# Fitting a minibinder to a homing endonuclease domain

A binder at this site must cover an oily surface while accommodating the charges around it. The target, an Enterococcus protein containing a LAGLIDADG homing endonuclease domain, presents aliphatic side chains on a helix and a strand and a phenylalanine on a loop, with glutamate and lysines close by.

Target sequence: MGLKLSEQERKIATILSTGVVYTIIIDSSVDCQDPSKQNKLHKLGVWKYFNGKKNKGTLTSTLSKNELLDKLEFIFGKNMISLKKSNGSPFQGLPI

Starting binder, 68 residues: SLSEKMKELLSKVIKKMLKSGVPDPEENIDEIIDVYKFVMGPSISEKEVEEDIAWMRKQFEIYKKQFQ

Nothing here is measured: all structures and outcomes are computed predictions. Each design adds binder substitutions to the working design, the best one found so far.

## 1. Y36S/S43Q

The Y36S/S43Q variant is predicted to bind far less strongly than the starting design. In the binder's second helix, Y36 only grazes target I12, while S43 hydrogen-bonds to target Q8. The variant has no reliable bound structure, so it is unclear whether losing the ring or disturbing the hydrogen bond matters more.

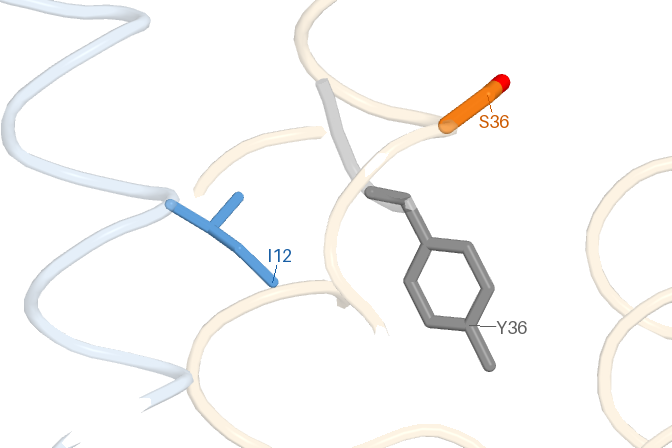
Y36S near target I12, overlaid on the earlier pose, with the old side chain gray, the new one orange and target residues blue. Here and below, any dashes link polar atoms that lie close in one sampled model; a bond that most other predictions lack is treated as absent in the text.

## 2. K5H/F38L

K5H/F38L binds much less tightly in the model. Binder K5, in the first helix, rests on target L5, and F38, in the second, covers target I15, G45 and V46. Leucine may be too small to replace the ring, but no dependable pose emerges to distinguish the two changes.

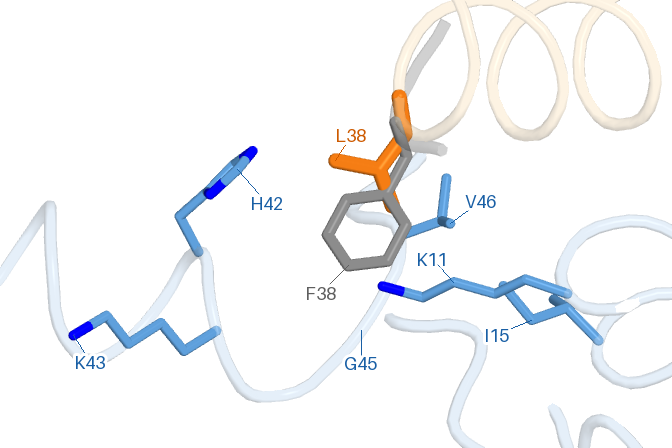
F38L beside target I15, G45 and V46.

## 3. L2N/M6F/N28V

With L2N/M6F/N28V, predicted binding deteriorates sharply. Near the binder's N terminus, L2 brushes target E9 and M6 nestles against target L5, E9 and I12; in the second helix, N28 meets target F91. A rigid ring might not fit where flexible methionine does, although the variant's placement is too uncertain to tell.

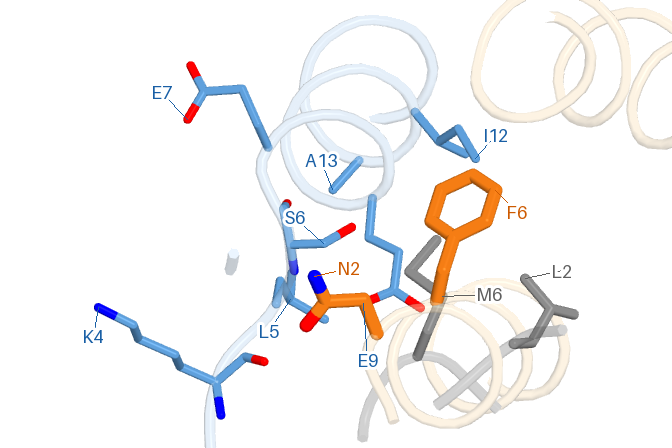
M6F and L2N overlaid on the earlier pose, near target L5, E9 and I12.

## 4. N28W/F38L

The computed consequence of N28W/F38L is a large loss of binding. Tryptophan keeps the contact with target F91 and adds target P90, but L38 makes no lasting contact, and binder E27 loses its salt bridge to target K48. Both designs containing F38L fare badly, which suggests that the ring matters, though neither tests it alone.

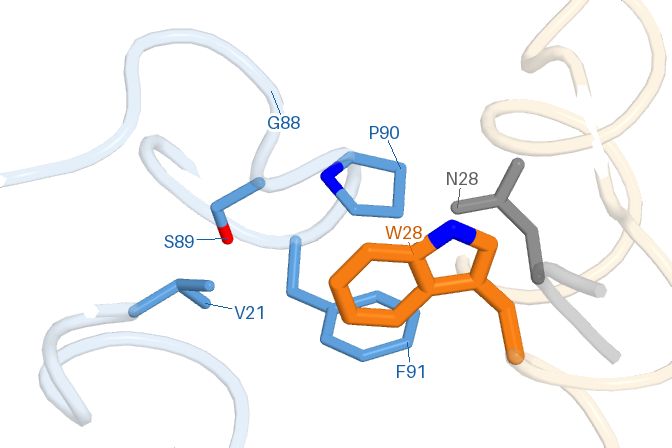
N28W beside target P90 and F91.

## 5. L10V/N28L/M40Y

According to the model, L10V/N28L/M40Y likely diminishes binding greatly. Beforehand, binder L10 skims target L16, N28 lies against target F91, and M40 sits on target Q8 and I12. Tyrosine could crowd the target helix, but without a trustworthy pose this remains a guess.

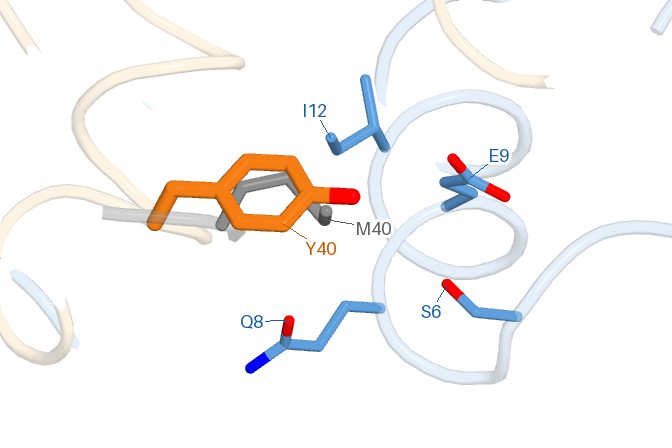
M40Y near target Q8, E9 and I12.

## 6. D30Q/V39A

Introduced into the binder, D30Q/V39A improves the predicted affinity. Both positions lie in the second helix. Alanine retains valine's packing against target K11 and I12 but gives up the packing and backbone hydrogen bond with target Q8. Binder F38 now reaches target K11, while V13 and N28 lose their packing with target F91.

A smaller side chain may let this end of the helix settle better. Position 30 has no steady target contact in either form, yet removing its charge could also contribute. D30Q/V39A becomes the working design.

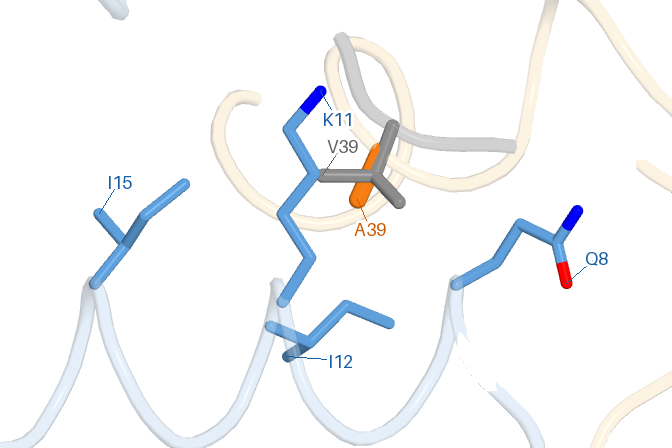
V39A facing target Q8, K11, I12 and I15.

## 7. M6R/E31M/F38I

The M6R/E31M/F38I variant appears, in the prediction, to bind far more weakly than the new working design. It puts a charge where binder M6 meets target L5, E9 and I12, removes the carboxylate that pairs with target K48, and takes away the ring over target I15, G45 and V46. Any of these could be costly, and no credible pose is available to separate them.

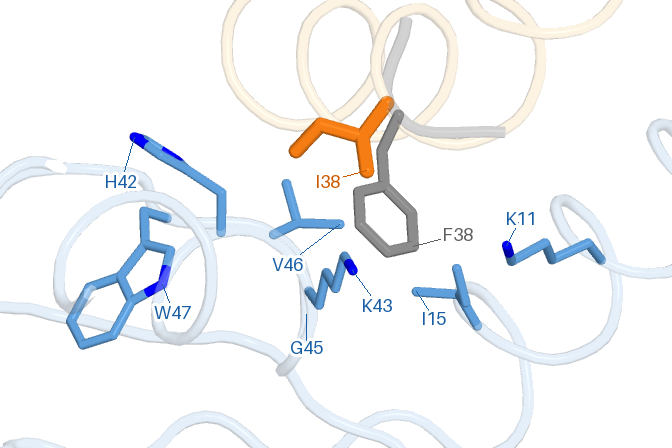
F38I overlaid on the earlier pose, near target I15, G45 and V46.

## 8. S3E/D34L

S3E/D34L is expected to bind much less tightly. Binder S3, in the N-terminal loop, makes side-chain and backbone hydrogen bonds with target E9; glutamate keeps no stable contact, plausibly because like charges repel. Binder D34 scarcely reaches target V46, whereas L34 lies against target E9, I12 and A13. These new contacts belong to a different pose, so they do not simply add to the old interface.

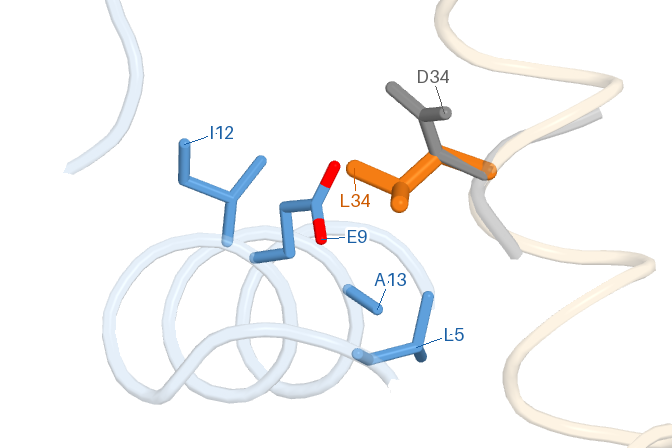
D34L near target E9, I12 and A13, with the old binder overlaid on the new pose.

## 9. E31W/V35L/K37L

With E31W/V35L/K37L, modelled binding improves. All three positions are in the second helix. Binder E31 forms a salt bridge with target K48 and touches F91, whereas tryptophan spreads across target L16, V46, K48, T60, P90 and F91. L35 keeps valine's partners, target I12, I15, L16 and V46, and position 37 stays out of steady contact.

In the first helix, binder L9 moves from target L5 to A13, and V13 gains target L16 and F91. Binder E27 also loses its salt bridge to target K48. Burying a broad ring between the target's helix, strand and loop probably outweighs the lost charge pairs, though tryptophan's share is not isolated. All three substitutions join the working design.

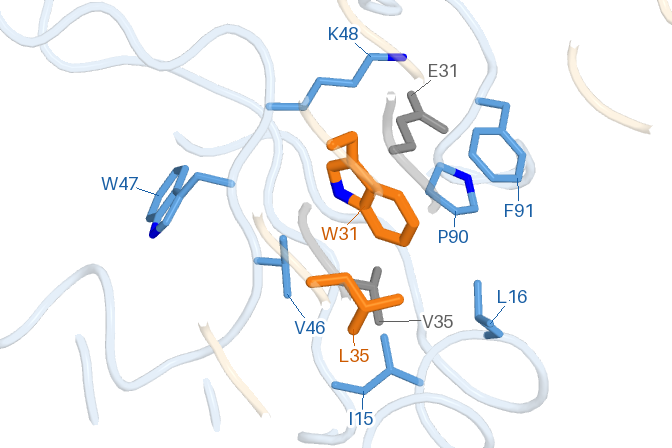
E31W and V35L among target I15, L16, V46, K48, P90 and F91.

## 10. N28D/P42D

The predicted result of N28D/P42D is a loss of binding. In the working design, N28 hydrogen-bonds to target K48 and to the backbone of target F91, and also packs against F91. Aspartate trades all this for a salt bridge to K48, while binder W31 loses target P90 and I32 loses target F91. Binder position 42 has no persistent contact either way. The charge pair seems a poor exchange for a close fit to the target loop.

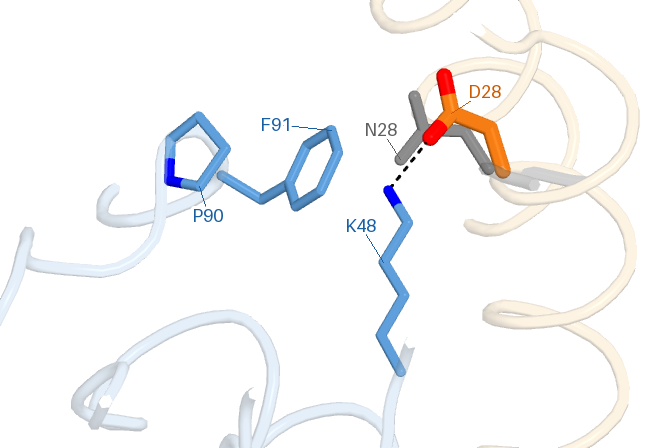
N28D beside target K48, P90 and F91.

## 11. V13I/M17W/M40L

From the calculation, V13I/M17W/M40L likely weakens binding severely. Binder V13 and M17 both meet target F91 from the first helix, and M40 lies along target Q8, E9 and I12. Extra bulk near F91 or branching at position 40 might spoil the fit, but the variant cannot be placed reliably.

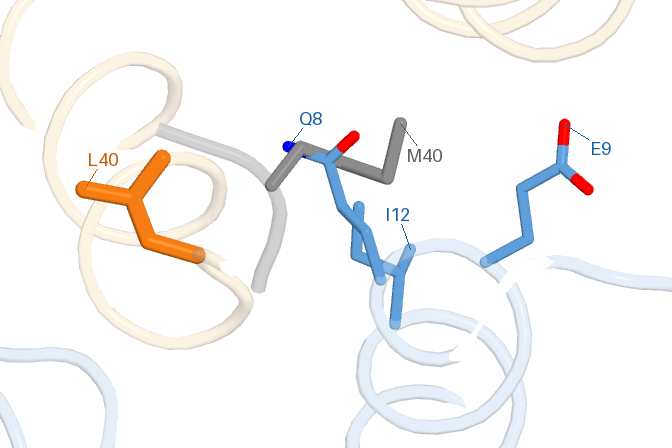
M40L near target Q8, E9 and I12.

## 12. V22I/N28R

V22I/N28R leaves the predicted affinity badly compromised. Binder loop residue V22 touches target F91, a contact that isoleucine does not keep. R28 replaces asparagine's contacts with a hydrogen bond to the backbone of target P90 and brings a positive charge close to target K48. Although binder E27 regains its salt bridge, V13 and I32 part from target F91, and W31 from target P90. Repulsion and a loosened hold on this loop are plausible causes.

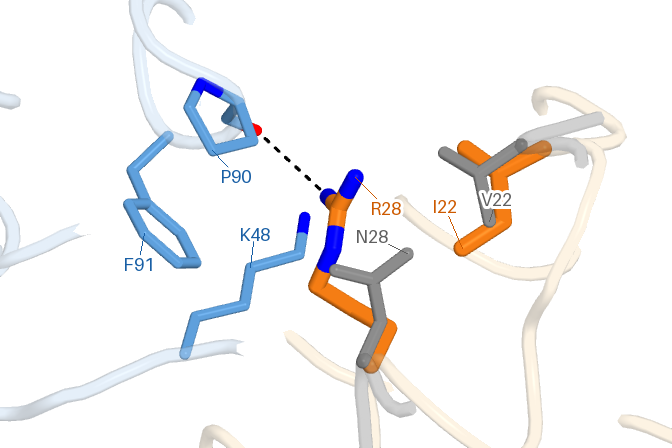
N28R and V22I around target K48, P90 and F91.

## 13. L9H/D24G/D34E

The L9H/D24G/D34E variant is computed to bind far less strongly. Binder L9 rests on target A13, while D24 only brushes target Y49 and D34 grazes target V46 and W47. Histidine makes a nonpolar contact more polar, and glycine may loosen the binder's loop, but with no convincing pose the contacts cannot explain the result.

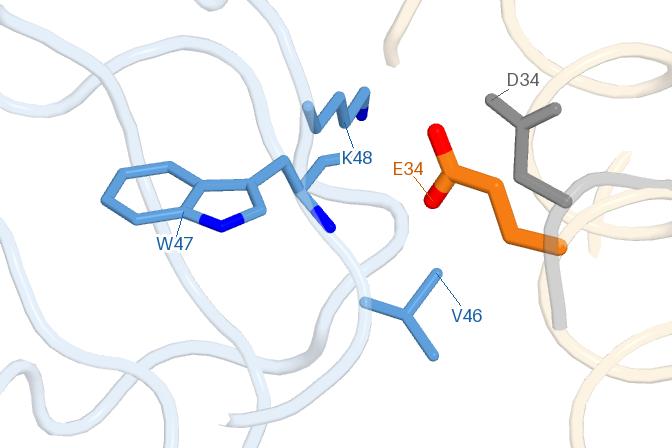
D34E overlaid on the earlier pose, near target V46, W47 and K48.

## 14. D34N/Y36D/F38R

D34N/Y36D/F38R binds much less tightly in the prediction. Binder D34 and Y36 make only glancing contacts, but F38 packs against target I15, K43, G45 and V46. Arginine would bring a positive charge to a largely nonpolar patch beside a lysine. That mismatch is only inferred, since the variant's bound structure is uncertain.

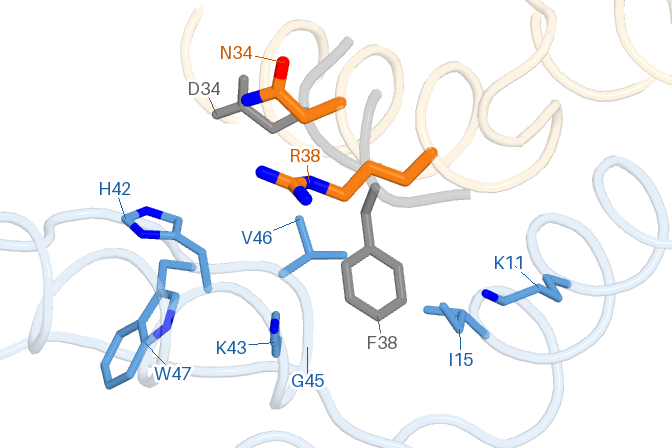
F38R and D34N overlaid on the earlier pose, near target I15, K43, V46 and W47.

## 15. E27D/D34S

With E27D/D34S, computed binding deteriorates steeply. Shortening binder E27 preserves packing with target K48 but loses Y49. S34 does more than the aspartate it replaces, hydrogen-bonding to target H42 and the W47 backbone and packing against V46 and W47.

The binder also shifts. Its L37 reaches target H42 and its F38 gains a backbone hydrogen bond with target K11, while S3 loses its hydrogen bonds to target E9 and K5 leaves target L5. The gains apparently fail to repay the release of the binder's N-terminal end.

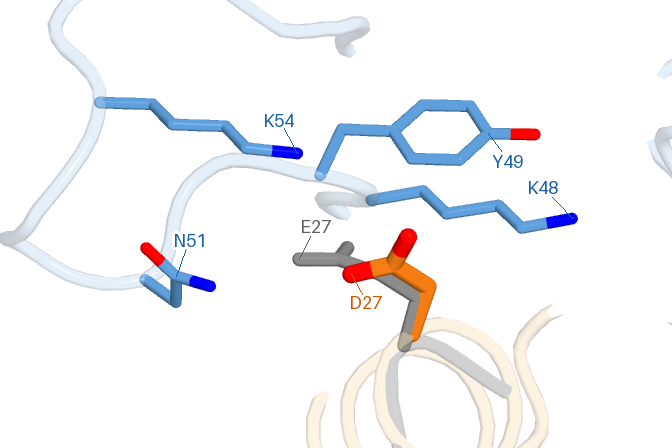
E27D near target K48 and Y49, with the old binder overlaid on the new pose.

## 16. V13Y/V22Y

V13Y/V22Y makes essentially no difference to predicted binding. Binder Y13 keeps valine's contacts with target L16 and F91, and Y22 extends from target F91 to S89 and Q92. This edge seems to have room for larger rings without rewarding them, and the working design is unchanged.

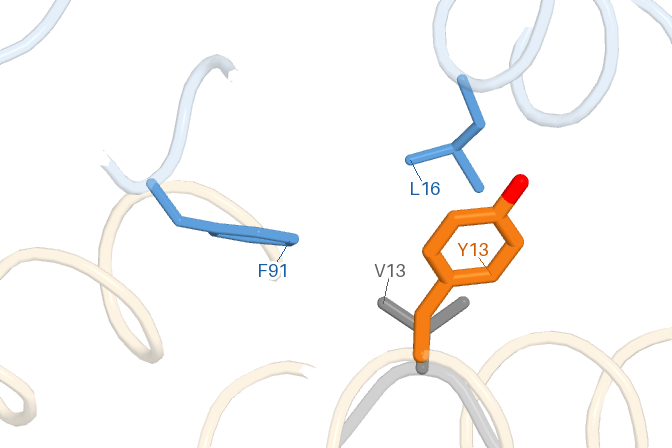
V13Y beside target L16 and F91.

## The final design

The best overall is design 9, which carries D30Q/E31W/V35L/K37L/V39A. It is predicted to bind far better than the start, and its interface is modelled with confidence.

Final sequence: SLSEKMKELLSKVIKKMLKSGVPDPEENIQWIIDLYLFAMGPSISEKEVEEDIAWMRKQFEIYKKQFQ

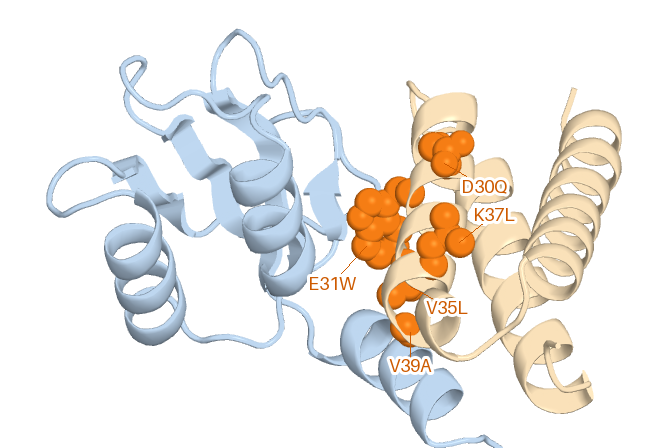
The final complex, with the target pale blue, the binder pale orange and side chains that differ from the start as orange spheres.

## What the target wants

The predictions favor a second helix with a hydrophobic face of well-matched sizes: a broad aromatic at binder position 31 between target L16, V46 and F91, leucine at 35, phenylalanine at 38 over target I15 and G45, and a small residue at 39 against target I12. Flexible methionines at 6 and 40 line the target helix, and nonpolar side chains at 13, 17, 22 and 32 surround target F91, with tyrosine tolerated at 13 and 22.

At the polar edges, they favor neutral hydrogen-bonding residues: serine at 3 for target E9, and asparagine at 28 for target K48 and the F91 backbone. Salt bridges to K48 appear dispensable. The predictions argue against removing the ring at 38, placing either charge at 28 or an acid at 3, and gaining contacts at the price of displacing the binder. Because every design changes several residues at once, these preferences for individual positions remain inferences.